# Reading the interface between a nanobody and a fungal thioesterase domain

The target was a fungal thioesterase domain-containing protein.

Target sequence: MPRLVFLVQNRLGSVHGGLLATVVDMGGSLALASKGLFATGVSTDINISYISGAKQNEIISVDARCDKLGKTLAFTSVEMTCNGKLVALGRHNKFVAQAYSHPENEIGKK

Starting nanobody, numbered sequentially rather than by an antibody scheme: QVQLQESGGGLVQAGGSLRLSCAASGSSVSGAYMGWYRQAPGKQREFVAISHRGIDMYAGSVKGRFTISRDNAKNTVYLQMNSLEPEDTAVYYCNVRTQYGDYWGQGTQVTVSA

Computed backbone of the complex, before any changes:
Amino acid sequence: MPRLVFLVQNRLGSVHGGLLATVVDMGGSLALASKGLFATGVSTDINISYISGAKQNEIISVDARCDKLGKTLAFTSVEMTCNGKLVALGRHNKFVAQAYSHPENEIGKK
Amino acid sequence: QVQLQESGGGLVQAGGSLRLSCAASGSSVSGAYMGWYRQAPGKQREFVAISHRGIDMYAGSVKGRFTISRDNAKNTVYLQMNSLEPEDTAVYYCNVRTQYGDYWGQGTQVTVSA
């Protein structure tokens, strides 16, 4: 299963809903980019479960996975941890039908 | 519409440093995601770093060596690259994502020699 792991530094204070929404939004898009879909498309659903907090300047490890990349819809999952502790879980689904023809994309003709 | 111009690439010895700049024109990008991807010969383009609203996101392979920063007044994003390794050799692309679309620069070559 393709995974993208990356790290987040929050300079603005404790981990809050806006930060988590940003990470789930970008994480889903980056998971699709790791499969070559760099211009992705329109989000159809973003869902975030807030599990625990993290403090300013702590490093959040983000594991973003493309669970399915279909012809019309893509489904991604985002897991956020800090020091092994689960911080948040996210799901980010996108409408991708028109994205396959975008000139910036490397994956494609399927 | 946003137009992007990268600069700062070049040839550097392993262990060295470079600073990439990407200036955006055409509209303000203060609310946008701004960042960097790279593509090595024969490899797929990969994420390096992205900054949005004070949140910096890094690929694990560059965290601690690379630092992204922004100057919103100049519509510019920077990538400070330290402790460079030959595997960092790639074309580095600036990317801006707004509510209106994704924009990409033409790329700047970074070559790290042993």

All structures and binding outcomes here came from computation, not from experiment.

## The CDR2 strand and CDR3

The first candidate combined D56E and R97E, and the predicted effect on binding was strongly negative. In the template, the best design so far, CDR2's Asp56 made a backbone hydrogen bond to target Gln9 and a salt bridge to target Arg11. CDR3's Arg97 paired with target Asp25 and hydrogen-bonded to target Ser29. Glu97 may have repelled Asp25, but the candidate had no reliable pose in which to check. The starting design remained the template.

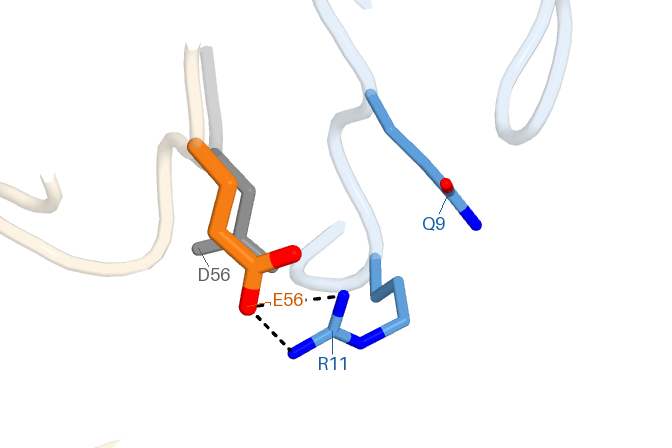
D56E beside target Gln9 and Arg11, with the old side chain gray, the new one orange and target residues blue, as in every close-up. The close-ups each come from a single predicted structure, whose polar contacts are dashed; the text follows the consensus of the predictions, so the two can differ.

The I55L, A59M mutant was expected to bind about as well as the template. Binder Ile55 lay against Leu19 and Thr22 on a target helix, and leucine, which branches farther from the backbone, also reached target Val8 and Asn10. Binder residue 59 only grazed target Phe6, whether alanine or methionine. The wider contact brought no evident gain, and neither swap was kept.

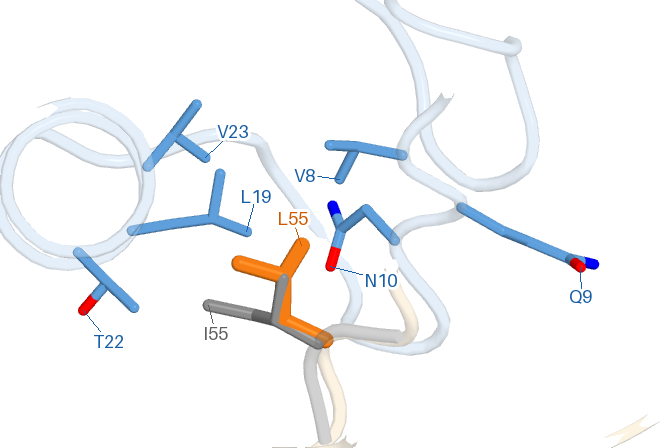
I55L among target Val8, Asn10, Leu19 and Thr22.

For I55R with R97Y, the prediction was a steep decline from the template. The first swap put a charge where isoleucine had covered target Leu19 and Thr22, and the second removed the charge that had paired with target Asp25. Either could have been costly, but the model settled on no trustworthy pose.

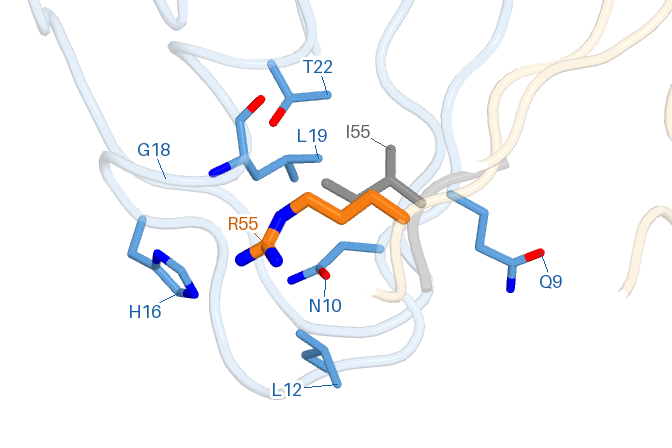
I55R near target Asn10, Leu12, Leu19 and Thr22.

Predicted affinity for the I50L, D56N variant went down. Binder Ile50 had rested on target Met26, and leucine offered the same volume in another shape. Asparagine kept the shape of binder Asp56 but lacked its charge for target Arg11. The placement was again uncertain, leaving the cause open.

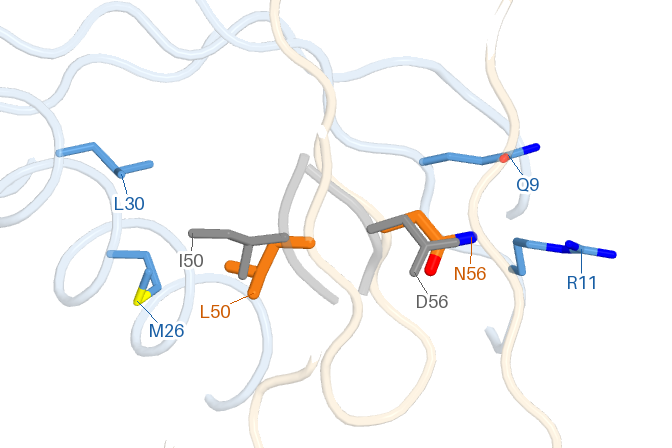
D56N and I50L with target Gln9, Arg11, Met26 and Leu30.

The candidate carrying M57V and R97H had lower modelled affinity than the template. Binder Val57 kept methionine's contacts with target Phe6 and Met26 and added target Val8, while framework Lys63 gained a hydrogen bond to target Gln9. Binder His97 merely brushed target Thr40, giving up the bonds to target Asp25 and Ser29. That loss was the most visible change, though the smaller residue at 57 could also have mattered.

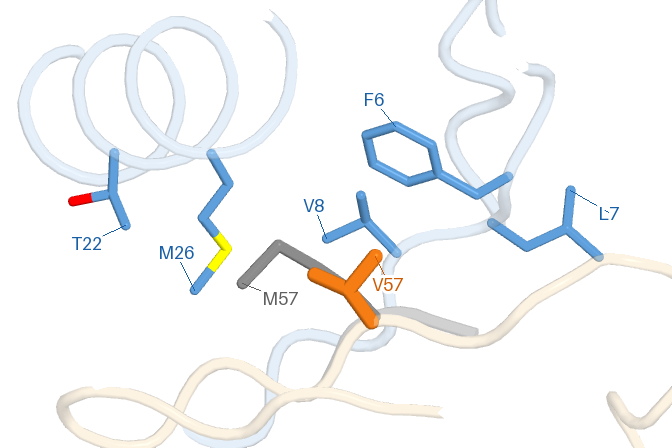
M57V beside target Phe6, Val8 and Met26.

## CDR1 and the CDR2 turn

Together, Y33R and I55L had a roughly neutral effect on predicted binding. In CDR1, Tyr33 had touched target Thr22 and Met26 and hydrogen-bonded to target Asp25; arginine kept only Met26. Binder Arg97 also lost its bonds to target Asp25 and Ser29. Meanwhile, binder Leu55 spread out as before, Ile50 reached target Leu30, and Gly54 formed a backbone hydrogen bond with target Arg11. Gains and losses may have cancelled, and the template stood.

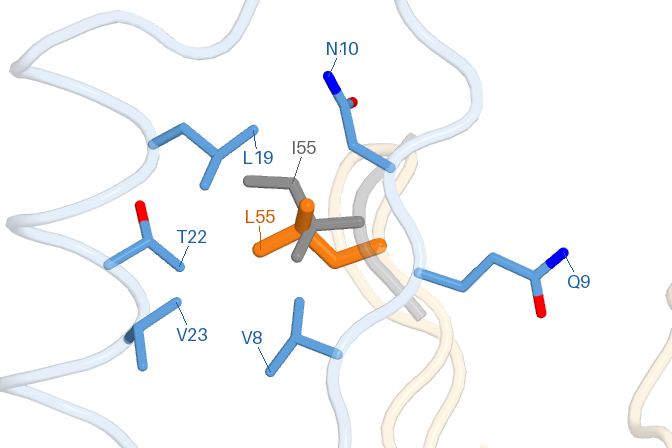
I55L with target Val8, Asn10, Leu19 and Thr22.

The G31N, G54V mutant was predicted to bind much as the template did. Binder residue 31 made no lasting contact in either form. Binder Gly54 had only skimmed the target, whereas valine leaned on target Leu12 and made a backbone hydrogen bond to target Arg11, as did the binder's neighbouring Arg53. These additions did not translate into an advantage, so the swaps were set aside.

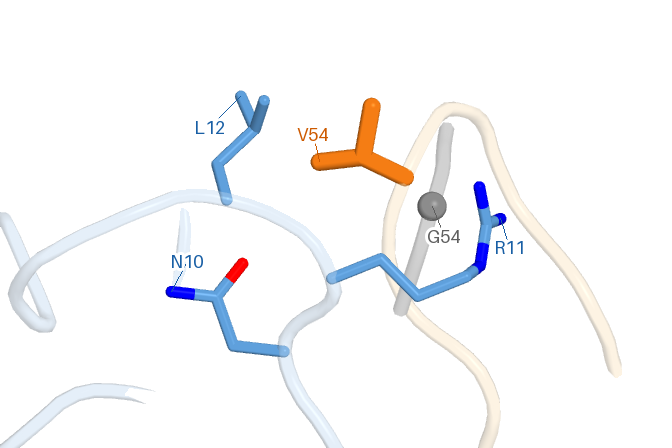
G54V next to target Asn10, Arg11 and Leu12.

With Y33F and D56L, computed affinity showed no real departure from the template. Binder Phe33 still covered target Thr22 and Met26 but had no hydroxyl for target Asp25. Binder Leu56 gave up the salt bridge to target Arg11, kept the backbone bond to target Gln9 and laid its side chain against that residue. Binder Ile50 again reached target Leu30. Neither lost polar contact appeared indispensable, perhaps because nonpolar contact compensated. The template was unchanged.

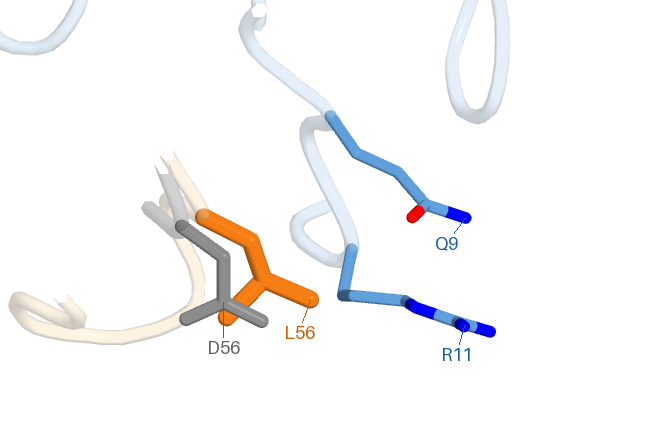
D56L beside target Gln9 and Arg11.

Predicted affinity for the Y33R, Y58I variant went up, and it became the template. Binder Arg33 again touched only target Met26, and Ile58 preserved tyrosine's backbone hydrogen bond to target Leu7. Nearby, binder Phe47 gained target Leu4, Ile50 gained target Leu30, and His52 shifted from target Thr22 to Met26. Binder Arg97 let go of target Asp25 and Ser29, so those bonds were evidently dispensable here. Isoleucine favors extended backbones and may have steadied the pairing with the target strand, but neither swap was tested alone.

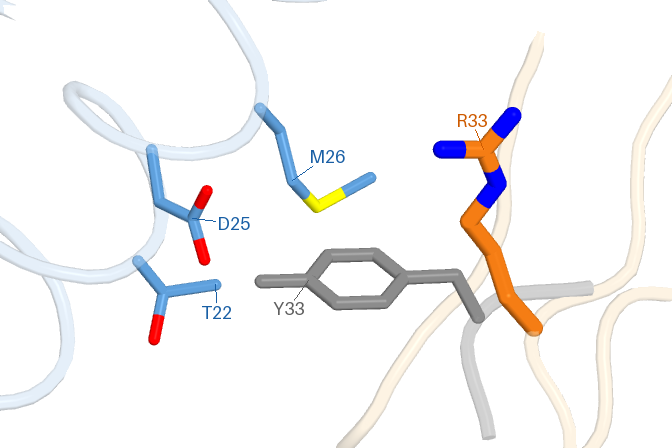
Y33R near target Thr22, Asp25 and Met26.

## Around target Arg11, Met26 and Leu30

The candidate with R53Y and D56G had lower predicted affinity than the new template. Binder residue 53 stayed at the fringe, just brushing target Leu12. Binder Gly56 kept the backbone bond to target Gln9 but lost all of aspartate's contact with target Arg11, and binder Gly54 lost its backbone bond to Arg11 too. Since leucine had been tolerated at 56, the trouble may have been glycine's flexibility and missing side chain more than the absent charge.

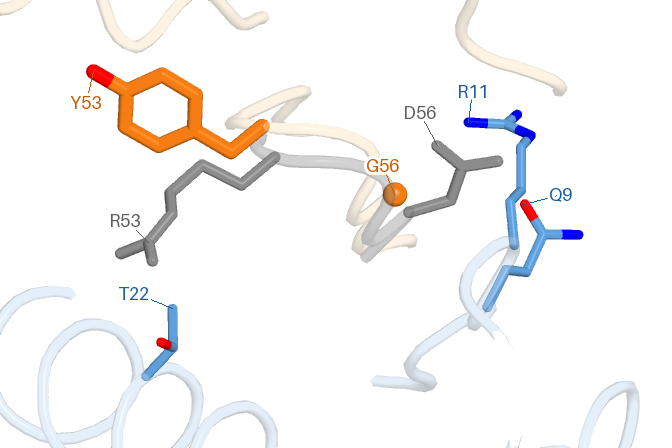
D56G and R53Y with target Gln9, Arg11 and Thr22.

The effect of I50F and R97F on modelled binding was negative. Binder Phe50 met the same target residues as isoleucine, Met26 and Leu30. Binder Arg97, by now only grazing target Phe38, became a phenylalanine with no stable partner, while framework Tyr37 picked up target Ala33. The contacts did not explain the decline well; a rigid ring at 50 may simply have fitted less comfortably.

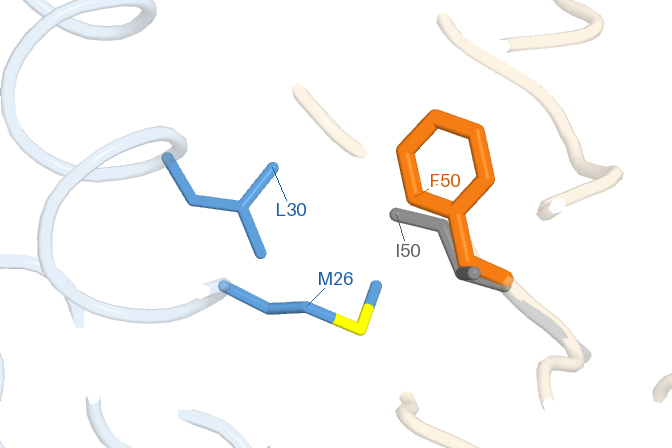
I50F against target Met26 and Leu30.

The R33T, I55L mutant was expected to bind about as avidly as the template. The short binder Thr33 hardly reached target Met26, on which arginine had rested, while Leu55 once more added target Val8 and Asn10. Either both changes were minor or they offset each other. Arg33 and Ile55 stayed in the template.

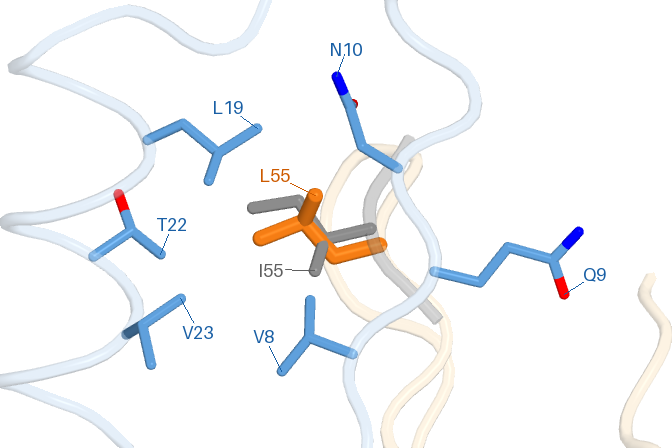
I55L alongside target Val8, Asn10, Leu19 and Thr22.

For I50F with I58K, the computed result was a large decline. Binder Phe50 again contacted target Met26 and Leu30, and Lys58 retained the backbone bond to target Leu7, but binder Gly54 lost its bond to target Arg11. Both declining candidates with Phe50 cast suspicion on that ring. The deeper fall here might have reflected lysine supporting the strand less well than isoleucine, though the other swap differed between the two.

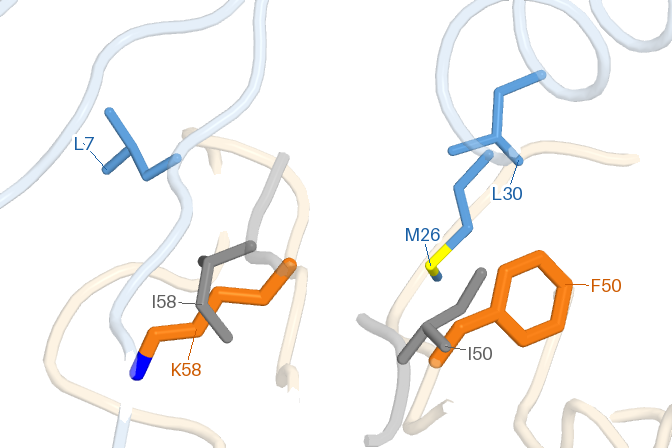
I50F and I58K with target Leu7, Met26 and Leu30.

Predicted affinity for the I50M, R53H variant fell. Binder Met50 held target Met26 but lost Leu30, and His53 lacked even arginine's light touch on target Leu12 and Thr22. Framework Arg45 also lost a salt bridge to target Glu106, and binder Asp56 no longer lay against target Arg11. Compact, branched isoleucine seemed to suit this helix surface better than a flexible chain, although His53 could have contributed.

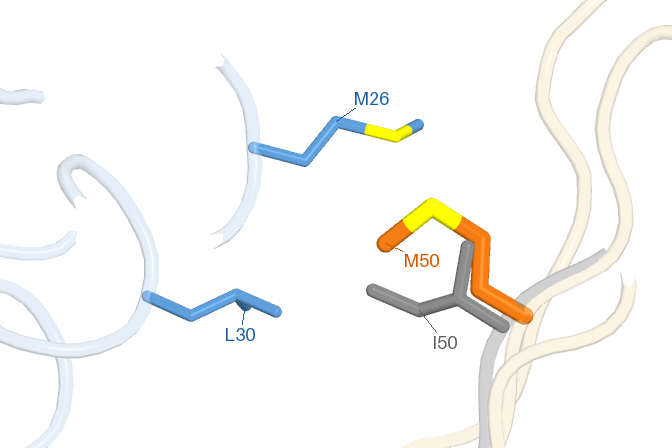
I50M beside target Met26 and Leu30.

The D56G, R97H candidate came out lower than the template in modelled affinity. Binder Gly56 again kept the backbone bond to target Gln9 while losing the side-chain contacts with target Arg11. Binder His97 lost only a faint contact with target Phe38. Position 56 was therefore the more obvious suspect, but His97 had also appeared in an earlier decline.

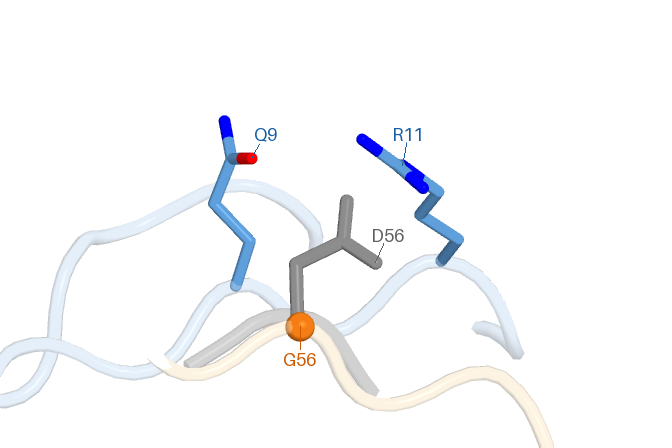
D56G near target Gln9 and Arg11.

## Between the target's strand and helix

The combined effect of R53Q and M57Y on predicted binding was positive, and both entered the template. Binder Gln53 skimmed target Leu12 and Thr22 just as arginine had. Binder Tyr57 kept methionine's contacts with Phe6 and Val8 on the target strand and Met26 on the helix, and also reached target Val23. A broad ring plausibly filled this hydrophobic space more fully, though removing a positive charge near target Arg11 might also have helped.

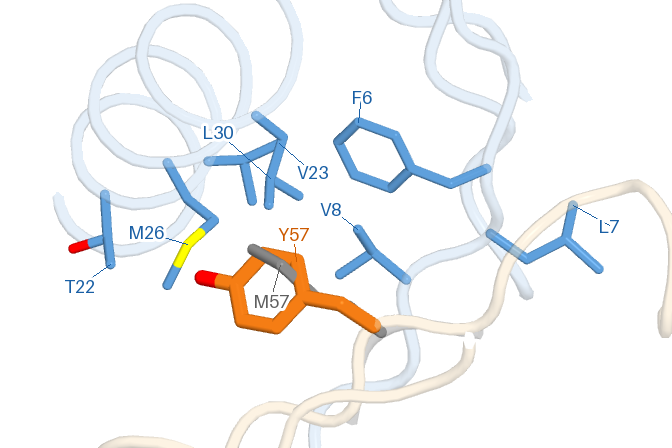
M57Y among target Phe6, Val8, Val23 and Met26.

The G54V, I55L mutant was predicted to bind more avidly than the template, and replaced it. Binder Val54 kept glycine's backbone bond to target Arg11 and added side-chain contact with target Asn10, Leu12 and Leu19. Binder Leu55 covered target Val8, Asn10, Leu19 and Thr22. Each swap had appeared earlier only in neutral candidates. Side by side they may have formed one continuous nonpolar surface, or they may have depended on the swaps adopted since.

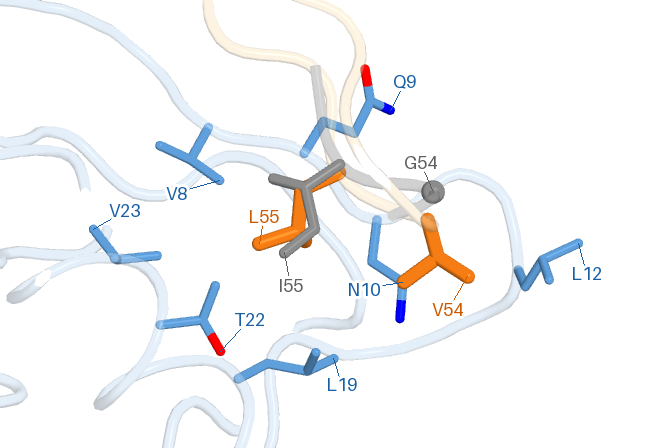
I55L and G54V with target Val8, Asn10, Leu12, Leu19 and Thr22.

For V54D with I58Y, predicted affinity dropped far below that of the template. Binder Asp54 kept the backbone bond to target Arg11 and the contact with target Leu12, but lost target Asn10 and Leu19 and formed no salt bridge in return. An unpaired charge beside leucines is generally costly. Binder Tyr58 still bonded to target Leu7, so any penalty from restoring it was not visible in the contacts.

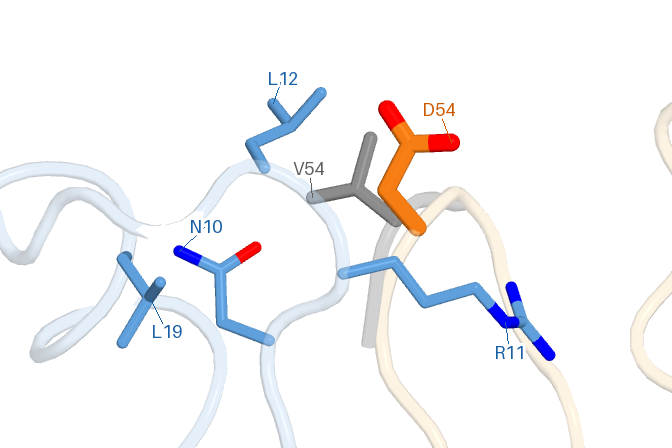
V54D beside target Asn10, Arg11, Leu12 and Leu19.

Predicted affinity for the R33Y, Y57M variant, which restored two starting residues, went down sharply. Binder Tyr33 regained target Thr22 and the hydrogen bond to target Asp25, while Met57 touched target Phe6, Val8 and Met26, as tyrosine did in this template. Elsewhere, binder Val54 lost target Asn10 and Arg97 lost a bond to the backbone of target Phe38, although other contacts appeared, including a salt bridge from framework Arg45 to target Glu104. The contacts alone did not account for so large a fall; losing the ring's bulk at 57 was one plausible cause.

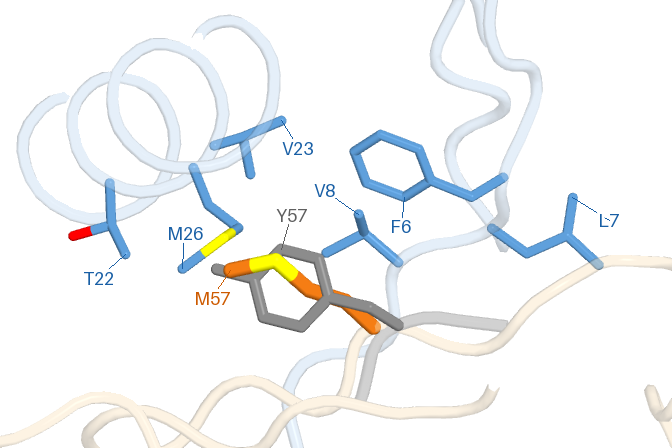
Y57M with target Phe6, Val8, Val23 and Met26.

## The whole interface

The best design carried Y33R, R53Q, G54V, I55L, M57Y and Y58I. It was predicted to bind far better than the starting nanobody, with moderate confidence in the modelled interface.

Final sequence: QVQLQESGGGLVQAGGSLRLSCAASGSSVSGARMGWYRQAPGKQREFVAISHQVLDYIAGSVKGRFTISRDNAKNTVYLQMNSLEPEDTAVYYCNVRTQYGDYWGQGTQVTVSA

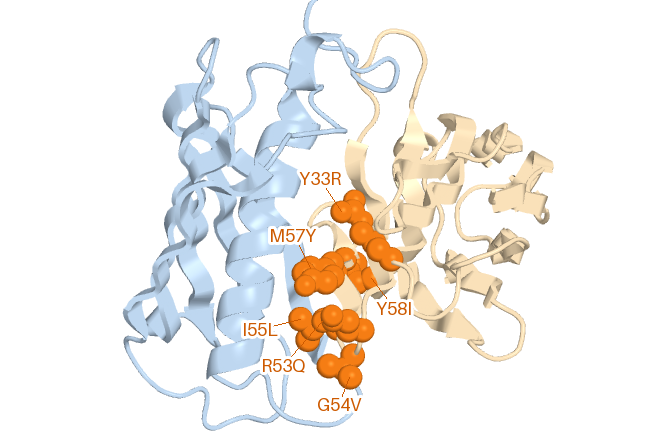
The final complex, with the target pale blue, the binder pale orange and side chains that differ from the start shown as orange spheres.

The predictions favored a binder that ran alongside the target's strand, with backbone hydrogen bonds from binder positions 54, 56, 58 and 60 to target Arg11, Gln9, Leu7 and Val5. Nonpolar side chains filled in around this pairing: Val54 and Leu55 together near target Leu19, aromatic Tyr57 between target Phe6 and Met26, and Ile50 on target Met26 and Leu30. The framework contributed too, with Phe47 on target Leu4, Phe6 and Leu30, and Tyr37, Arg45 and Trp104 around target Phe38.

The favored binder also had isoleucine at 58, arginine at 33 and a side chain at 56, where aspartate paired with target Arg11 and leucine was tolerated. Hydrogen bonds and salt bridges to target Asp25 were not required. The predictions argued against a charge at binder 54 or 55, glycine at 56, lysine at 58, and replacing Ile50 or Arg97, even though Arg97 made little contact in later templates. Because swaps always came in pairs, each of these preferences remained an inference.